The binder covers a patch of the target where a long loop, carrying several hydrophobic side chains, lies beside beta strands with a mixture of charged, polar and aromatic residues. The target is a large ribosomal subunit protein uL6 alpha-beta domain-containing protein, and the binder is a helical minibinder of 94 residues. All structures and outcomes here are computed, with nothing measured experimentally.

Target sequence: MKLLLASRTLPVPSGISIEVKGRAVRVKGPRGTLTRDFKHLAVDMFLTEEDGQKVLKVDCHFGKKKRLASIRTVCSHVKNMFTGVTKGFEYKMRLVYAHFPININIENQGKKVEIRNFLGEKRVRVVNMLDGVKIARSDGVKDELVLQGNDLENVSRSAALINQSCHVRVLDIRKFLDGIYVSEKGLLVKD

Starting binder: GRRFASKADYYRIFEQAERDAKRLFARWRATSDRRERRRLLRQMYRIFAQALDDAQSFKAQFGDRLSKEDRIHANIVEQKAERYMDQIEDLLAQ

A model of the two together, with the target as the first chain:
């Protein structure tokens, strides 16, 4: 069945300030401010109130399953912005090696990581963290890195860049598992 | 999907797949014949597809009995197997 109007609402938590201009969203909370533009999606976005609760409403006209998925995606992204400005995000990464211990240097106050001795190679792999992301060694856990930030996309993408930095050749399988991998995804502020 | 006699059985099967893939990769690098190279790529693809399925079956079969390290290993195998399969598909499309 095709819908003439498909709609989804996302409650705005207390303590969060949200502004919507067109398809651009600005979210402010205790940890800071995030901005995201959804102009590439065919949706209408606006703030309203339902039963005394402030909500973000996301509408799509002539919705099919594909456009319904877009509505859910927008709501998921904005919900992640709420979580980011209140609790923040934390990714943990594990250094995996069979023979050549991977050497990690963290520079520029956690904005840059240098990776040495991967597969015994003398090449130095350099990865810069995306905006708002800080990397550090895990306290008390060997061979573990911690990435933290408010913007989930930037935290996730910074981790992906580190993982991809250990890929130098197509089909290079000298040590199938050697690399640096996301081992845990979670919140920066624990309850 | 495959059922494993034990966790150790999964690791043994994975290690054999890794050895087989390395052997095929070495042969692939050593030959210039286009037909033989494509044949070797398809063989490697089947190994990675089986390793991917095995990692998924391992997680499904053992569930909460997996240690954190077991789960990390299986997740890495899935990621790496998918990556190699994508690379092989690209090479075969050339």
């Amino acid at each position: 069945m095709k819908l003439l109007l498909a709609s989804r609402t996302l409650p705005v938590p207390s303590g969060i300030s949200i502004e919507v201009k067109g398809r651009a969203v600005r979210v402010k909370g205790p940890r800071g401010t995030l901005t995201r533009d959804f102009k590439h999606l065919a949706v209408d976005m606006f703030l309203t109130e339902e039963d005394g609760q402030k909500v973000l409403k996301v509408d799509c006209h002539f919705g099919k399953k594909k456009r319904l998925a877009s509505i859910r995606t927008v709501c998921s992204h904005v919900k992640n912005m709420f979580t980011g400005v209140t609790k923040g995000f934390e990714y943990k990464m594990r250094l995996v090696y069979a023979h050549f211990p991977i050497n990690i240097n963290i520079e520029n106050q956690g904005k840059k990581v240098e990776i040495r001795n991967f597969l015994g190679e003398k090449r130095v792999r350099v990865v810069n963290m995306l905006d708002g992301v800080k990397i550090a060694r895990s306290d008390g856990v060997k061979d573990e890195l911690v990435l933290q930030g408010n913007d989930l996309e930037n935290v996730s993408r910074s981790a992906a860049l580190i993982n991809q930095s250990c890929h130098v050749r197509v089909l290079d399988i000298r040590k199938f598992l050697d690399g640096i991998y996301v081992s845990e995804k979670g919140l920066l502020v624990k309850d | 999907g495959r059922r494993f006699a034990s966790k150790a059985d999964y690791y043994r099967i994975f290690e054999q797949a890794e050895r087989d893939a390395k052997r095929l990769f070495a042969r692939w690098r050593a030959t210039s014949d286009r037909r033989e190279r494509r044949r070797l790529l398809r063989q490697m693809y089947r190994i990675f597809a089986q390793a991917l399925d095995d990692a998924q079956s391992f997680k499904a079969q053992f569930g909460d009995r997996l240690s954190k390290e077991d789960r990390i290993h299986a997740n890495i195998v899935e990621q790496k197997a998918e990556r190699y399969m994508d690379q092989i598909e690209d090479l075969l499309a050339q």

Each trial edits the working design, meaning the best binder so far, and is compared with it. Residues belong to the binder unless marked as the target's.

Trial 1 changes A to V at position 21, in the first helix, and the modelled interface is essentially unchanged. Alanine only grazes target I173, whereas valine packs against it. The closer fit brings no evident benefit, so A21 stays.

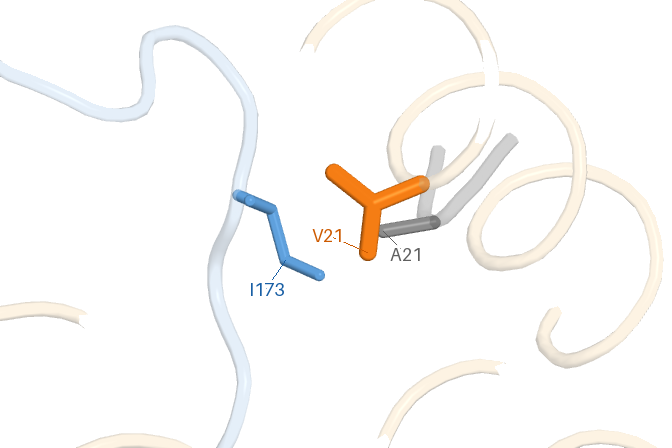
A to V at position 21 beside target I173, with the old side chain gray, the new one orange and the target blue. These views use one predicted model apiece and draw its polar contacts as dashes; the text follows the consensus of the predictions, so the two can differ.

Trial 2, K to V at position 80 in the third helix, improves the modelled interface. Lysine lies against target F176 and Y181; valine keeps both and adds target L177, while I72 gains contact with target R94. This hydrophobic patch probably suits a compact nonpolar residue better than a long charged one. V80 joins the working design.

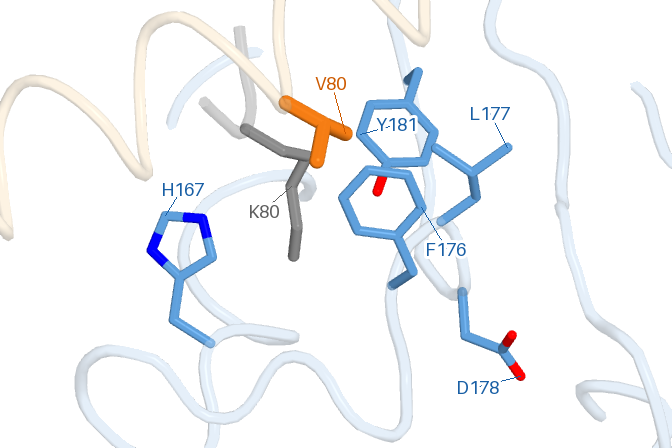
K to V at position 80, with target H167, F176, L177, D178 and Y181.

In trial 3, I to S at position 72, the modelled interface deteriorates. This third-helix isoleucine rests on target R94 and S183, while serine only brushes the latter. Lost packing or added polarity could be responsible, and this edit cannot separate them. I72 stays.

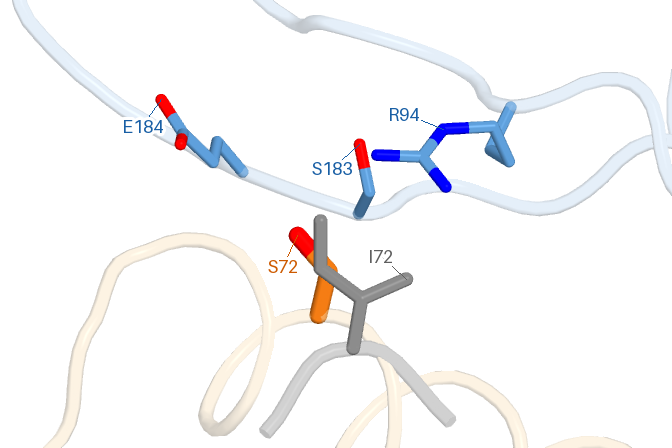
I to S at position 72, with target R94, S183 and E184.

Trial 4 tries I to E at position 72, and the modelled interface worsens. Glutamate forms a salt bridge with target R94, but E69 loses its own bridge to that arginine, and the new carboxylate sits near target E144. The edit seems to swap one ion pair for another while adding repulsion, and it is dropped.

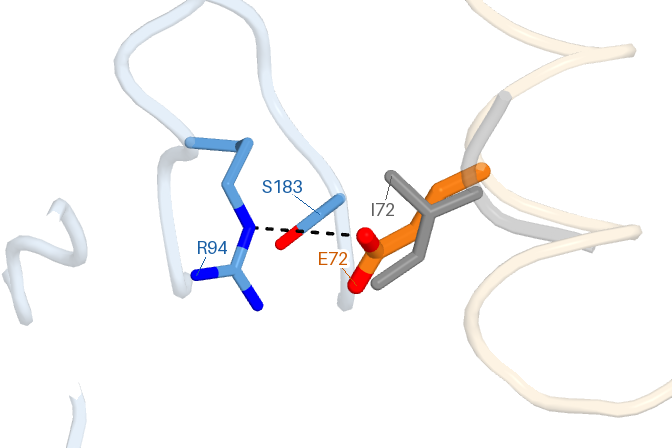
I to E at position 72, with target R94 and S183.

Trial 5 changes F to D at position 25, in the first helix, and the modelled interface improves. Phenylalanine covers target L171, D172 and I173. Aspartate packs only on the last and brings a like charge near target D172, which looks unfavorable. However, R29 now forms a salt bridge with target D172 and a hydrogen bond to the backbone of target L171. Recruiting this arginine may outweigh losing the ring. D25 is carried forward.

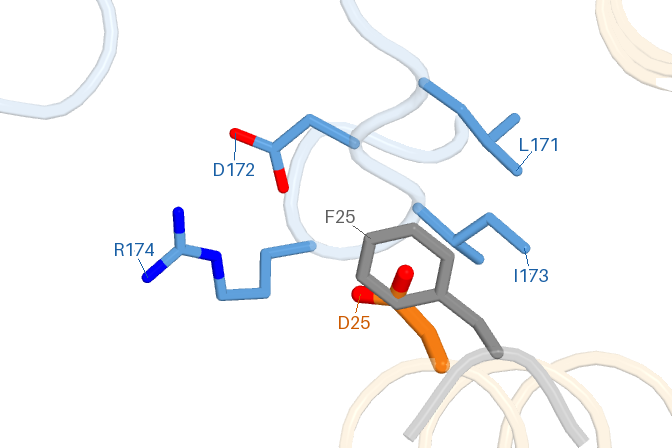
F to D at position 25, with target L171, D172, I173 and R174.

Trial 6 combines E to L at position 18 with K to T at position 22, and the modelled interface deteriorates. Both sit in the first helix. Leucine meets target F176 as glutamate does, but threonine hardly reaches target I173 and R174, where lysine packs. The shorter reach is a plausible cause, though neither edit is isolated. Both are discarded.

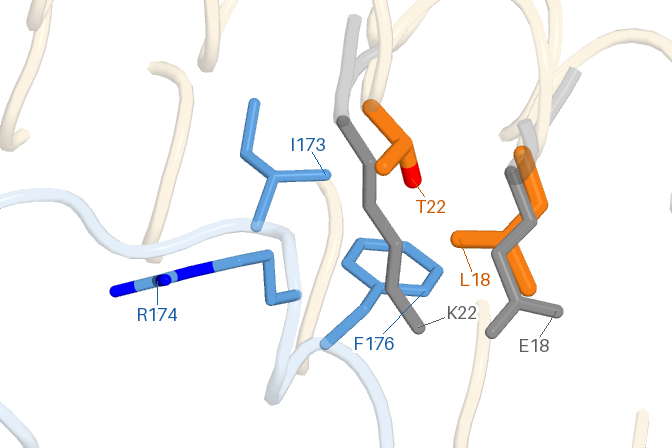
K to T at position 22 and E to L at position 18, with target I173, R174 and F176.

With M to V at position 44 and Y to H at position 84, trial 7 gives a poorer modelled interface. In the second helix, valine preserves methionine's contact with target I173. In the third, tyrosine spans target L171, D172, I173 and F176 and hydrogen-bonds to the loop's backbone, whereas histidine retains only target L171. That loss looks the likelier explanation, and neither edit is kept.

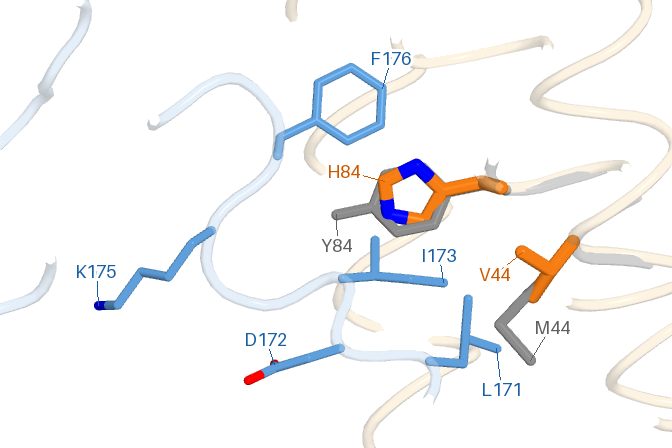
Y to H at position 84 and M to V at position 44, with target L171, D172, I173, K175 and F176.

Trial 8 pairs N to T at position 75 with R to H at position 83, both in the third helix, and the modelled interface improves. Asparagine has no consistent partner, and threonine only skims target V182 and S183. Histidine stays against target H167 but lacks arginine's hydrogen bond to it. Other contacts come and go without clearly explaining the gain. Both edits enter the working design.

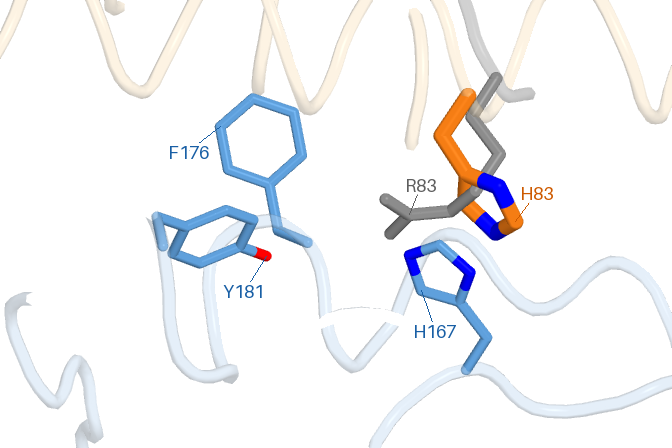
R to H at position 83, with target H167, F176 and Y181.

Trial 9 makes K to Q at position 68 and Y to W at position 84, and the modelled interface deteriorates. Early in the third helix, glutamine replaces a salt bridge to target E184 with a hydrogen bond. Tryptophan touches target L171 and D172 but loses tyrosine's backbone hydrogen bonds and its packing against target I173 and F176. Either change could be costly, and both are dropped.

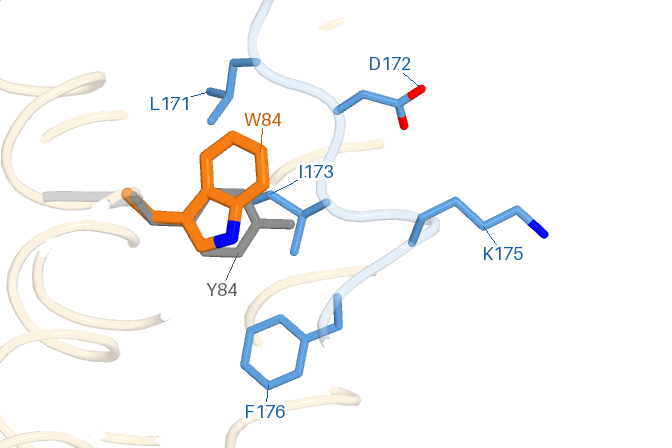
Y to W at position 84, with target L171, D172, I173, K175 and F176.

In trial 10, F to M at position 14 and A to V at position 21 together worsen the modelled interface. The first-helix phenylalanine lies against target F176 and L177, while methionine finds no lasting contact. Valine reaches target I173 and F176. Since that edit alone is neutral in an earlier background, suspicion falls on the lost ring. The working design keeps F14 and A21.

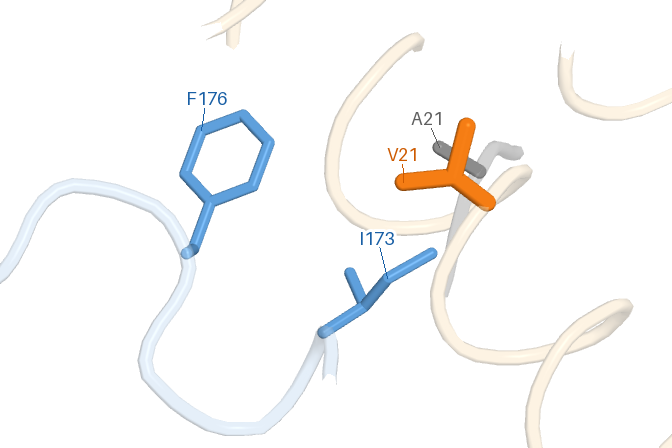
A to V at position 21, with target I173 and F176.

Trial 11 brings I to N at position 72 and H to Y at position 83, and the modelled interface deteriorates. Asparagine keeps target S183 but loses target R94. Tyrosine holds target H167 and adds a hydrogen bond to the backbone of target V168. The result fits the earlier polar replacements at position 72, although tyrosine may contribute. Neither is retained.

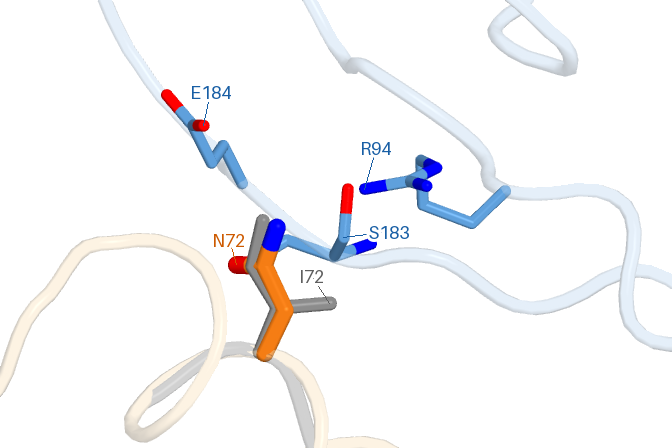
I to N at position 72, with target R94, S183 and E184.

Trial 12, K to R at position 68 with V to A at position 80, improves the modelled interface. Arginine forms salt bridges with target E144 and E184, where lysine reaches only the latter, though it remains near the target's positive K92 and R94. Alanine keeps target Y181 and gives up target L177, while I76 gains target V96. Broader charge pairing or a subtly reseated helix could explain the gain. Both edits are carried forward.

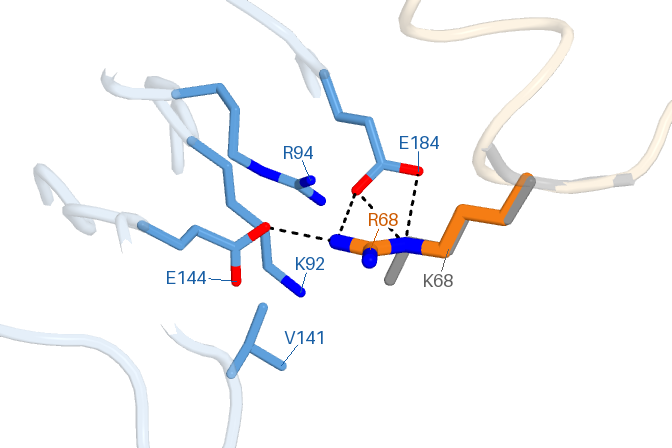
K to R at position 68, with target K92, R94, V141, E144 and E184.

Trial 13 is a reversion, T to N at position 75, and the modelled interface holds level. Asparagine hydrogen-bonds to the backbone of target S183, which threonine only skims, with no apparent benefit. This suggests that H83 is the more useful edit of trial 8, though the background has since changed. T75 stays.

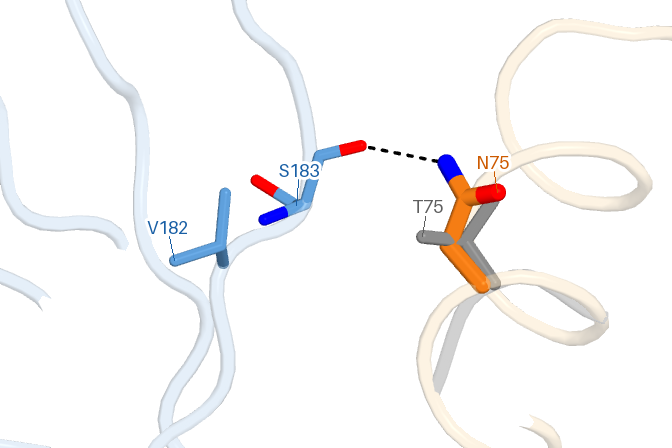
T to N at position 75, with target V182 and S183.

Trial 14, I to A at position 72, leaves the modelled interface much as it is. Isoleucine's packing against target R94, S183 and E184 shrinks to a light touch on the serine, which T75 now packs against. Bulk therefore seems dispensable, and the earlier setbacks here more likely reflect polarity. The working design retains I72.

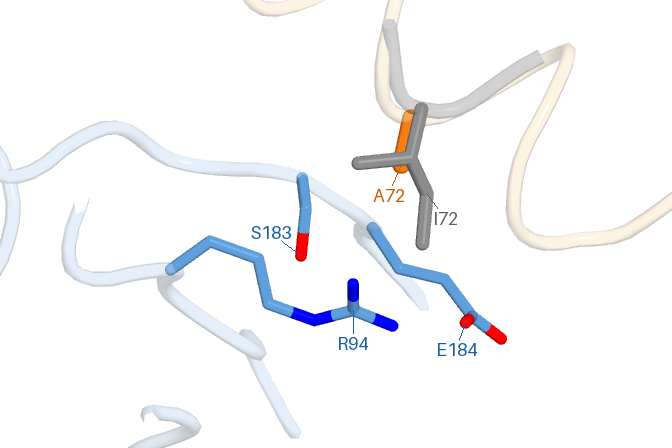
I to A at position 72, with target R94, S183 and E184.

In trial 15, F to Y at position 14 accompanies Y to F at position 84, and the modelled interface deteriorates. Both rings keep their packing partners, but F84 has no hydroxyl to bond with the backbone of target F176. That bond may matter, although a cost from the new hydroxyl at position 14 cannot be excluded. The pair is dropped.

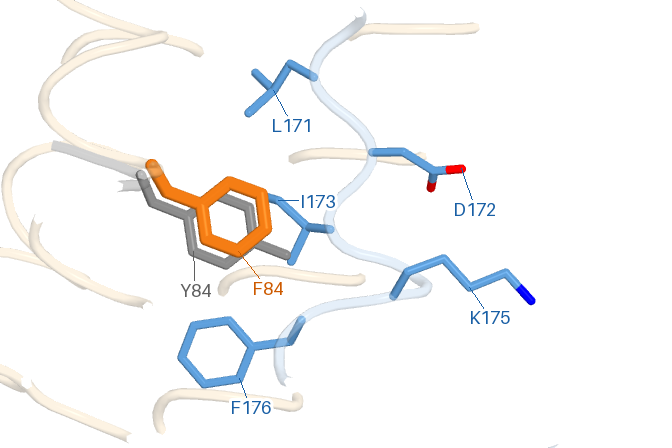
Y to F at position 84, with target L171, D172, I173, K175 and F176.

Trial 16 changes E to G at position 18, with little effect on the modelled interface. Glycine loses most of glutamate's contact with target F176, and K22 slips off target R174. These contacts apparently contribute little, but removing them gains nothing, so E18 stays.

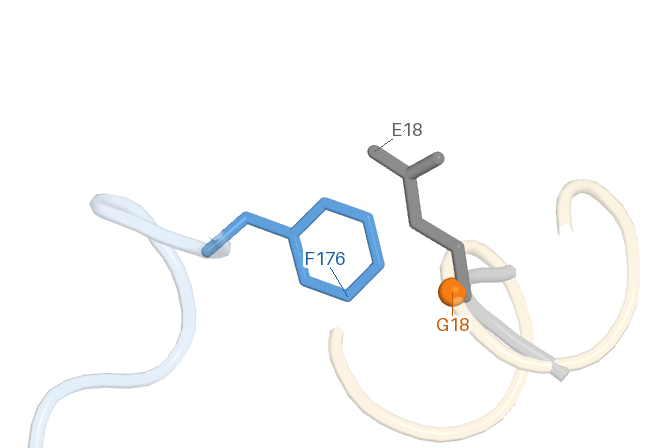
E to G at position 18, with target F176.

After F to M at position 48 in trial 17, the modelled interface is about the same. The second-helix phenylalanine touches target I173, and methionine reaches both that residue and target F176. Either hydrophobic side chain seems adequate, and F48 remains.

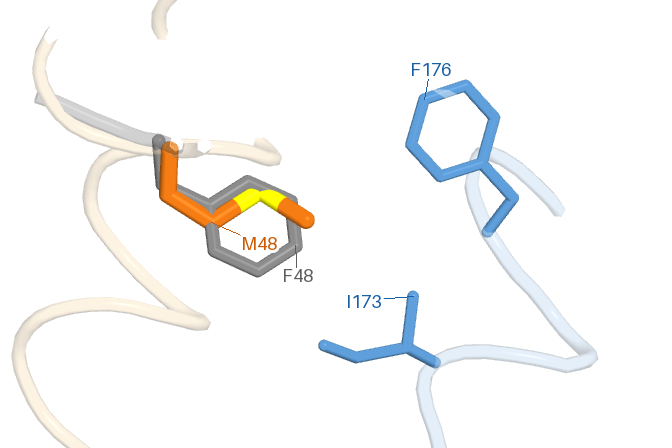
F to M at position 48, with target I173 and F176.

Trial 18 combines T to F at position 75 with Y to W at position 84, and the modelled interface deteriorates. Phenylalanine packs more fully against target V182 and S183. Tryptophan keeps a hydrogen bond to the backbone of target F176 but trades target I173 for target V168. Meanwhile, Q87 and I88 lose target L171, and R29 loses its salt bridge. The larger rings may disturb the surrounding fit, and neither is kept.

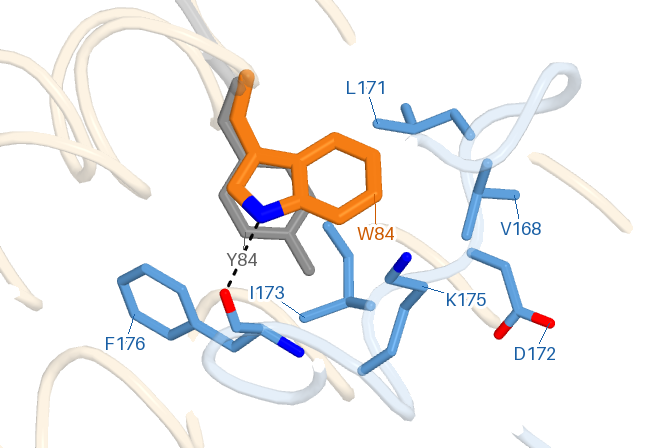
Y to W at position 84, with target V168, L171, D172, I173, K175 and F176.

The best design overall is the one from trial 12, which differs from the start by D25, R68, T75, A80 and H83. Its modelled interface is far better than the starting one and is predicted with confidence.

Final binder: GRRFASKADYYRIFEQAERDAKRLDARWRATSDRRERRRLLRQMYRIFAQALDDAQSFKAQFGDRLSREDRIHATIVEQAAEHYMDQIEDLLAQ

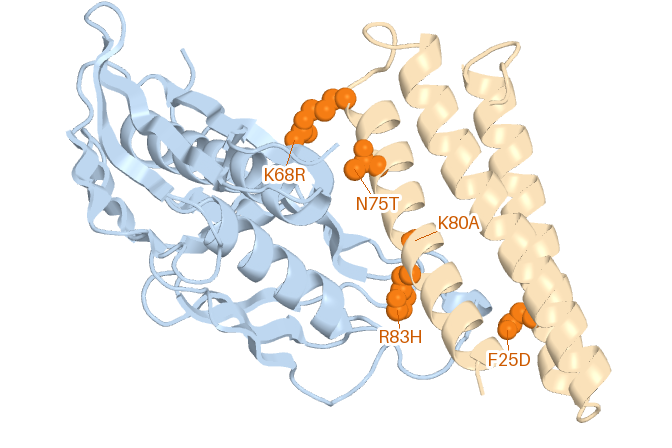
The final complex, with the target pale blue, the binder pale orange and the side chains that differ from the start as orange spheres.

The predictions favor a binder that surrounds target L171, I173 and F176 with nonpolar surface, supplied here by F14, A21, W28, M44, F48, Y84, I88 and L91. Tyrosine looks best at position 84, where it combines broad packing with a backbone hydrogen bond. Every trial replacing it fares worse, though each includes another edit. The same caution applies to keeping phenylalanine at position 14 and a long lysine at position 22. At the loop's edge, aspartate is preferred to phenylalanine at position 25, apparently because R29 can then pair with target D172.

Along the third helix, the predictions favor a small nonpolar residue at position 80 against target Y181, and isoleucine or alanine at position 72. Paired edits also support arginine at position 68, facing target E144 and E184, and histidine at position 83, against target H167. Positions 18, 21, 48 and 75 allow some variation. What the predictions discourage is lysine at position 80, a polar or acidic residue at position 72, and a new contact that displaces those its neighbors already make.